The target was an SCP2 domain-containing protein from Pseudonocardiaceae, possibly a single domain of it.

Target sequence: MEFMSQEHVEAMNELLTGSEEVSVAARKLPREYVLGYELTDGPADGATVHWQLRFGTGGTTFALTAVPDADVLLRGDWRVALTAMARNRRSEEQVDDGLVADGDMESLMAAVGEQFAVARKVATLETTFPV

Starting nanobody, numbered sequentially along the chain: EVQLVESGGGLVQAGGSLRLSCAASGRTISDYNMGWFRQAPGKERTFVARIYNILGFTYYADSVKGRFTISRDNAKNTVYLQMNSLKPEDTAIYYCAATESYGSVEDYDYWGQGTQVTVSS

Predicted complex (target, then binder):
Amino acid sequence: MEFMSQEHVEAMNELLTGSEEVSVAARKLPREYVLGYELTDGPADGATVHWQLRFGTGGTTFALTAVPDADVLLRGDWRVALTAMARNRRSEEQVDDGLVADGDMESLMAAVGEQFAVARKVATLETTFPV
Amino acid sequence: EVQLVESGGGLVQAGGSLRLSCAASGRTISDYNMGWFRQAPGKERTFVARIYNILGFTYYADSVKGRFTISRDNAKNTVYLQMNSLKPEDTAIYYCAATESYGSVEDYDYWGQGTQVTVSS
């Protein structure tokens, strides 16, 4: 399946919803936190691509929708970001993804880093990058 | 359970550059948030730089911003500290550290033995 396609997001959310480990970690949160992505010049006639990760007290979910009021919003060029993500998966020395954070990333990581790590462990799936 | 070995330290003139390496074994560095610390003679160990295992986000102490760069290479299981525009006050033993924690930049679980960096005036 293609990375961050509707199929990929649905498959990840199915795994996350069914995971007690995700639920246990989520209950530690004092409130919901949201990380958004805004990726410009996307593959559909340059349309902006939106992702979000929602760290709720009941679990973690992905969505392919805009979230302008996220706790942190990561902005960058779609092709630069996905190219870097694909290269970093291949495990050469990391390259810059060009993403710029709007919001307090250090506070977000302190608040939800554990939940993010559990979600990544539970919902890792084989994907292909569209770059 | 992760073991860390620093290398690349040495003597360098002020204004020069060094690249430190931290080779990890036992576990993959992609499991950890990684950091560099330093301890000057007679002083407490202080934070230098951190790189998160999620998002690739980095943080630096104010005294090194713009001069030092932390990076990682997961294939080599190694973290780097590129140090440019070195000053005599950068003279210290440099330690690599690893943690699974996302909180305080001071709270790390695993430490290397250190590598000496000496910057002559």

All structures and binding changes described here were predicted by computation, and none was observed experimentally.

Applied to the starting nanobody, S30R was predicted to be neutral for binding. Ser30, in CDR1, had only grazed the target's Arg120, and the longer arginine found no lasting partner. With little to lose and nothing gained, the starting design remained the baseline.

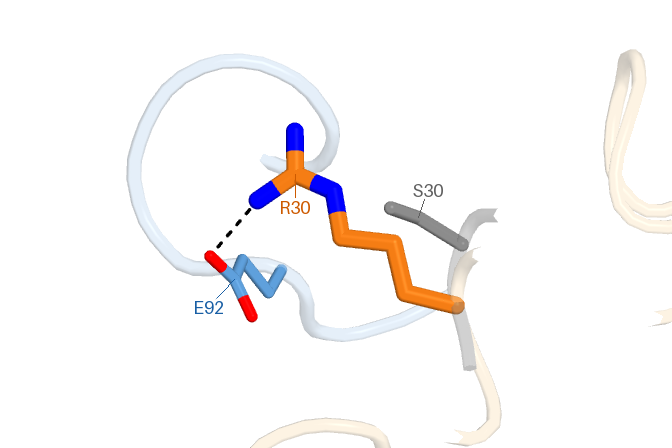
S30R near the target's Glu92, with the old side chain in gray, the new one in orange and target residues in blue. Throughout, dashed lines are the polar contacts of just the one model drawn; a bond that most other predictions lack is treated as absent in the text.

For Y102Q, the prediction was sharply weaker binding. Tyr102, in CDR3, had lain against a helical surface formed by the target's Met109, Gly113, Glu114 and Ala117. The mutant could not be placed on the target with confidence. Small residues such as glycine and alanine leave room for a broad ring, which a flexible, polar glutamine probably could not replace.

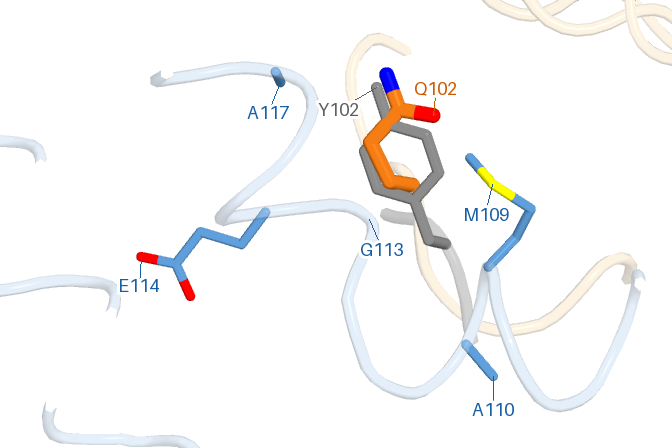
Y102Q with the target's Met109, Ala110, Gly113, Glu114 and Ala117.

According to the model, I51V likely enhanced binding. This CDR2 position only brushed the target's Gln94, both before and after losing one carbon, so the contacts did not explain the gain. The mutant became the baseline.

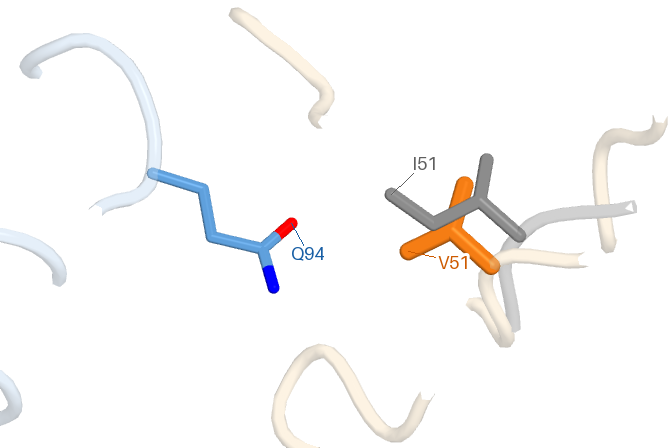
I51V with the target's Gln94.

I54D was predicted to be neutral. Ile54, in CDR2, had rested on the target's Met109, Phe116 and Ala117. Aspartate gave up that packing, and its backbone formed a hydrogen bond to the target's Arg120, against which the binder's Leu55 now settled. The binder also lost hydrogen bonds from Asn53 to Arg120 and from Ser71 to Glu93, along with the contact of Tyr102 with Ala117. The new interactions, perhaps helped by a negative charge near arginine, may have offset the losses. Isoleucine was retained.

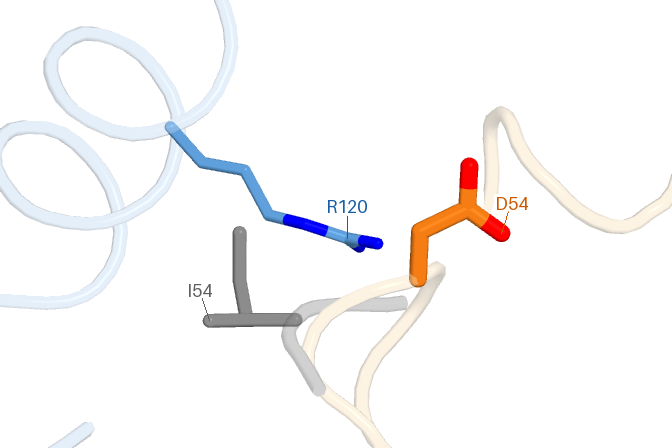
I54D with the target's Arg120, the old binder laid onto the new pose.

With Y52N/I54M, computed binding fell steeply. Both CDR2 residues had leaned on the target's Met109, with Ile54 also reaching Phe116 and Ala117, and the mutant had no reliable bound arrangement. Disturbing two neighbors on one hydrophobic patch may have been too much, although this mutant alone could not apportion the loss.

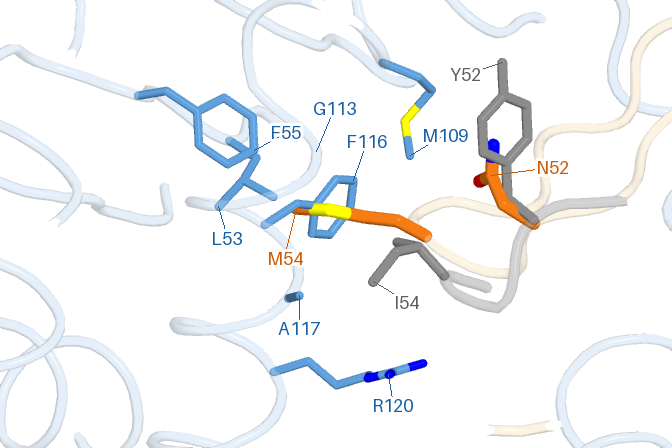
Y52N/I54M laid onto the earlier design's pose, with target residues including Met109, Phe116, Ala117 and Arg120.

The model suggested that I54V had no appreciable effect on binding. Valine kept the contacts with the target's Met109, Phe116 and Ala117, although the binder's Tyr102 slipped off Ala117. A smaller residue with the same branching apparently served about as well, and the baseline stood.

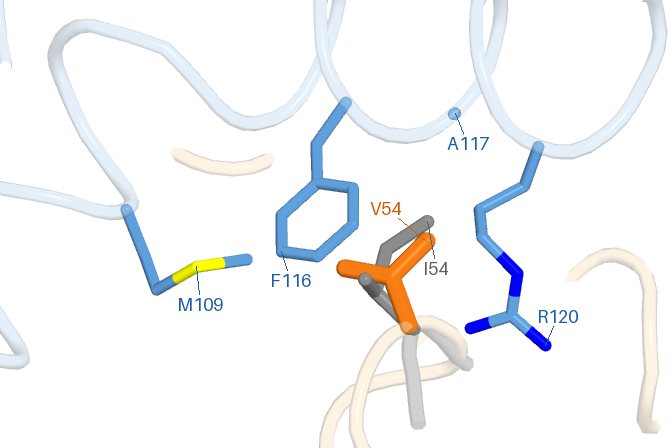
I54V with the target's Met109, Phe116, Ala117 and Arg120.

Applied alone, I54M was predicted to be detrimental. Methionine kept the target's Phe116 and Ala117 but exchanged Met109 for Arg120, while the binder's Tyr102 lost its contact with Glu114. Since the shorter valine and aspartate had been tolerated, the long, flexible chain was probably a poor fit despite being hydrophobic.

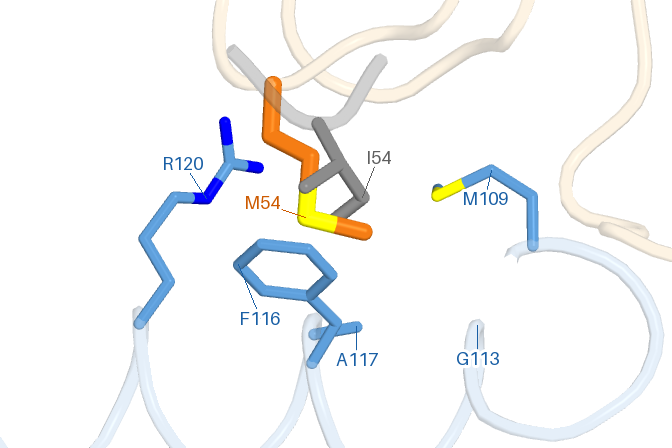
I54M with the target's Met109, Gly113, Phe116, Ala117 and Arg120.

For Y59I, predicted binding rose. Tyr59, in CDR2, had both packed against the target's Glu106 and hydrogen-bonded to it. Isoleucine kept only the packing, and the binder's Tyr102 lost touch with Ala117, so the contacts offered no clear reason for the gain. An exposed hydrogen bond can be worth little when water satisfies both partners equally well. The substitution joined I51V in the baseline.

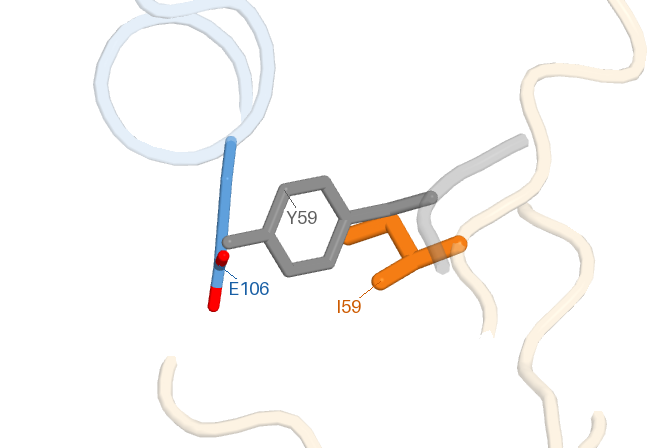
Y59I with the target's Glu106.

In the model, L55W/G56N likely diminished binding. Both changes lay in CDR2. Tryptophan met the target's Phe116 as leucine had, while asparagine replaced the backbone hydrogen bond from Gly56 to the target's Gln94 with simple packing. The added bulk reached no new partner, but neither substitution could be blamed individually, and both were dropped.

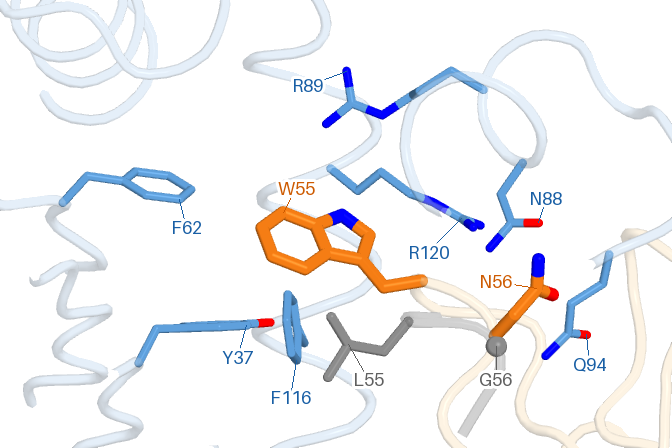
L55W/G56N with target residues including Asn88, Gln94, Phe116 and Arg120.

F57M was predicted to be detrimental to binding. Phe57, in CDR2, had sat against the target's Met105 and Met109, and methionine touched the same pair. The difference may have lain in the quality of packing, since a rigid aromatic face pairs well with methionine sulfur and loses less freedom on binding. Phenylalanine stayed.

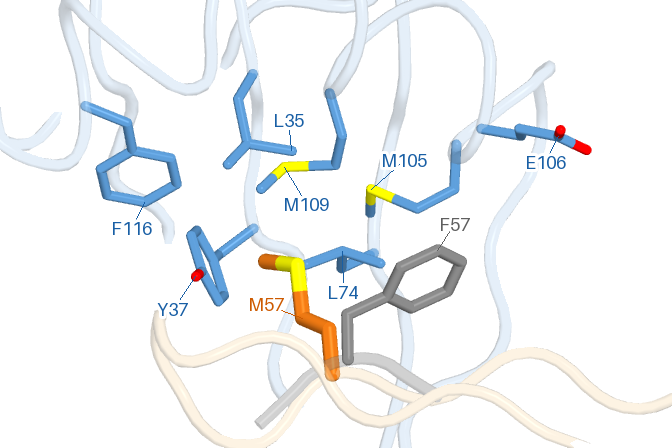
F57M with target residues including Met105, Glu106, Met109 and Phe116.

When I54M was applied to the baseline carrying Y59I, computed binding again went down. Here Ile54 had touched the target's Met109, Gly113, Phe116, Ala117 and Arg120, and methionine kept all but Gly113. The same result in a different background supported the inference that this helical surface preferred a compact side chain.

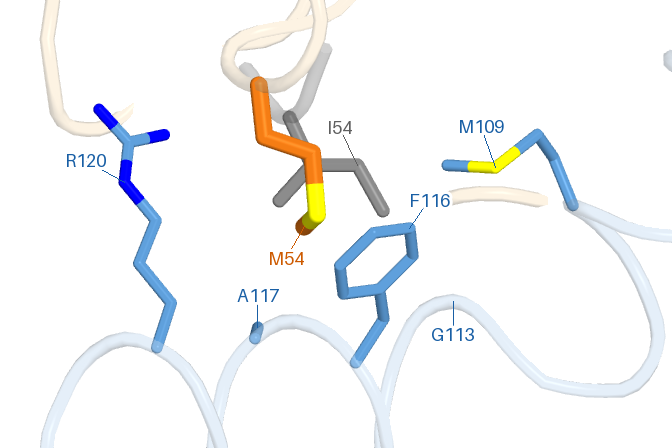
I54M with the target's Met109, Gly113, Phe116, Ala117 and Arg120.

By the model's account, Y52F/I54T likely diminished binding severely. Phenylalanine still lay on the target's Met109, but threonine kept only Phe116 of isoleucine's partners. The lost packing was a possible cause, yet aspartate had shed the packing at position 54 without a net penalty, so removal of the Tyr52 hydroxyl might also have mattered. Neither substitution was kept.

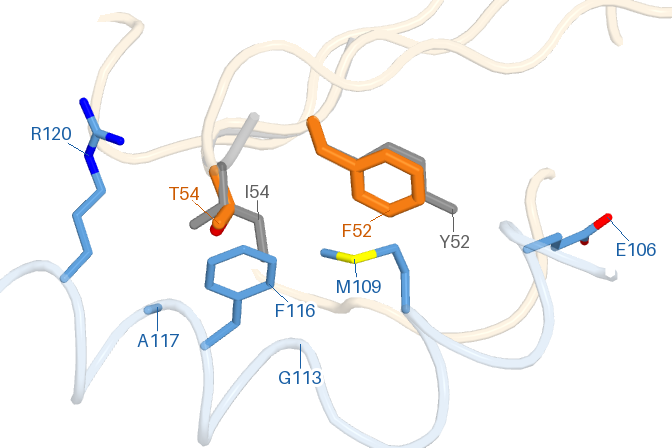
Y52F/I54T with target residues including Glu106, Met109, Phe116 and Ala117.

Y52L was predicted to be strongly detrimental, showing that a change at this position alone could carry a large cost. Leucine still reached the target's Met109, but the backbone hydrogen bond from the binder's Gly56 to the target's Gln94 disappeared. Tyrosine may therefore have helped to position CDR2 in a way that mere hydrophobic contact did not reproduce.

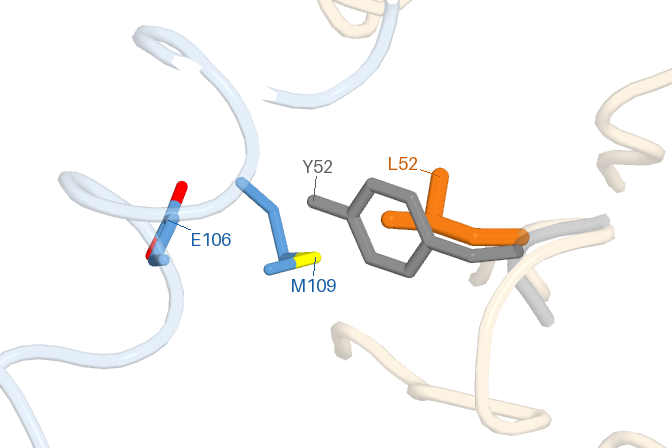
Y52L with the target's Glu106 and Met109.

With G56Y/F57Y, predicted binding went up. Tyr56 gave up glycine's backbone hydrogen bond and spread across the target's loop residues Gln94, Val95 and Asp96. Tyr57 kept Met105 and traded Met109 for Ala101, on a target strand. The backbone of the binder's Ile54 gained a hydrogen bond to Arg120, and framework residues Ser71 and Arg72 gained packing against the target's Glu93 and Gln94, respectively. Broader coverage of the loop plausibly helped, though neither tyrosine was tested alone. Both entered the baseline.

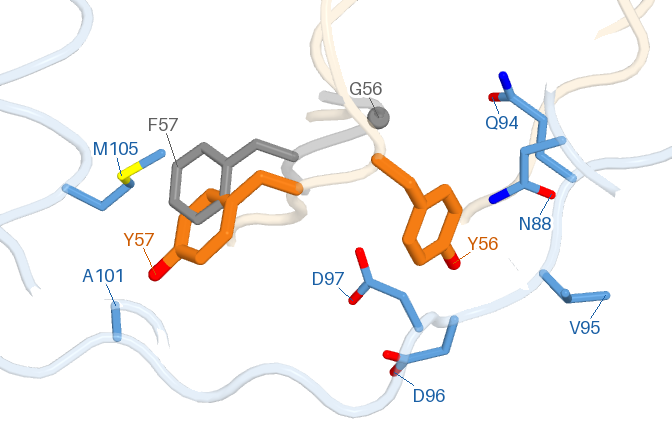
G56Y/F57Y with target residues including Gln94, Val95, Asp96, Ala101 and Met105.

The model indicated that Y52F/I59D likely weakened binding greatly. Phe52 stayed on the target's Met109, while Asp59 put a negative charge beside the target's Glu106, where isoleucine had packed. The binder's Arg50 gained a salt bridge to Glu106, but its Tyr57 lost Ala101 and its Asp73 lost Glu92. Repulsion was a plausible contributor, although every mutant lacking Tyr52 had fared badly and the two effects could not be separated. The baseline was unchanged.

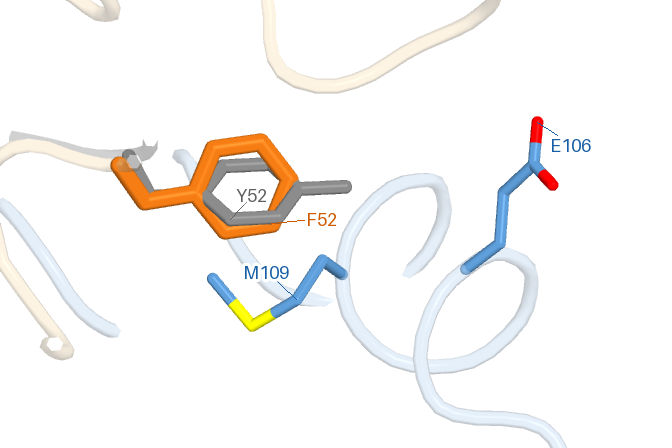
The Y52F substitution with the target's Glu106 and Met109.

The best design overall carried I51V/G56Y/F57Y/Y59I. It was predicted to bind far better than the starting nanobody, with a confidently modelled interface.

Final sequence: EVQLVESGGGLVQAGGSLRLSCAASGRTISDYNMGWFRQAPGKERTFVARVYNILYYTIYADSVKGRFTISRDNAKNTVYLQMNSLKPEDTAIYYCAATESYGSVEDYDYWGQGTQVTVSS

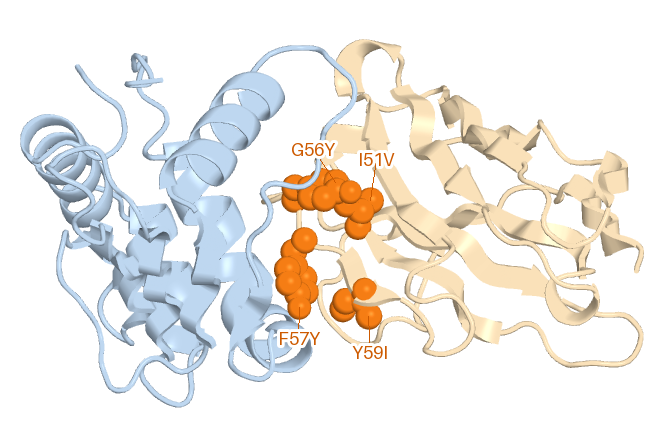
The whole final complex, with the target in pale blue, the binder in pale orange and side chains that differ from the start as orange spheres.

The predictions favored a binder that covered both the target's helical surface, from Met105 to Arg120, and its loop from Ser91 to Asp96. On the helical side, they called for tyrosine at binder position 52 against Met109, tyrosine at 102 over Met109, Gly113 and Glu114, and an aromatic ring at 57 against Met105. Position 54 suited a compact residue such as isoleucine or valine, with aspartate also tolerated, and Leu55 remained beside it on Phe116. Isoleucine was preferred at 59, against Glu106, and valine at 51.

On the loop side, the favored design placed Tyr56, introduced together with Tyr57, across the target's Gln94 to Asp96. Its framework added a salt bridge from Arg19 to Glu93, hydrogen bonds from Ser71 and Asp73 to that same residue, and a backbone hydrogen bond from Arg72 to Gln94, although these positions were never varied. The predictions argued against replacing Tyr52, putting glutamine at 102, using methionine at 54 or 57, and combining Trp55 with Asn56. Less certainly, they also discouraged a negative charge facing the target's Glu106.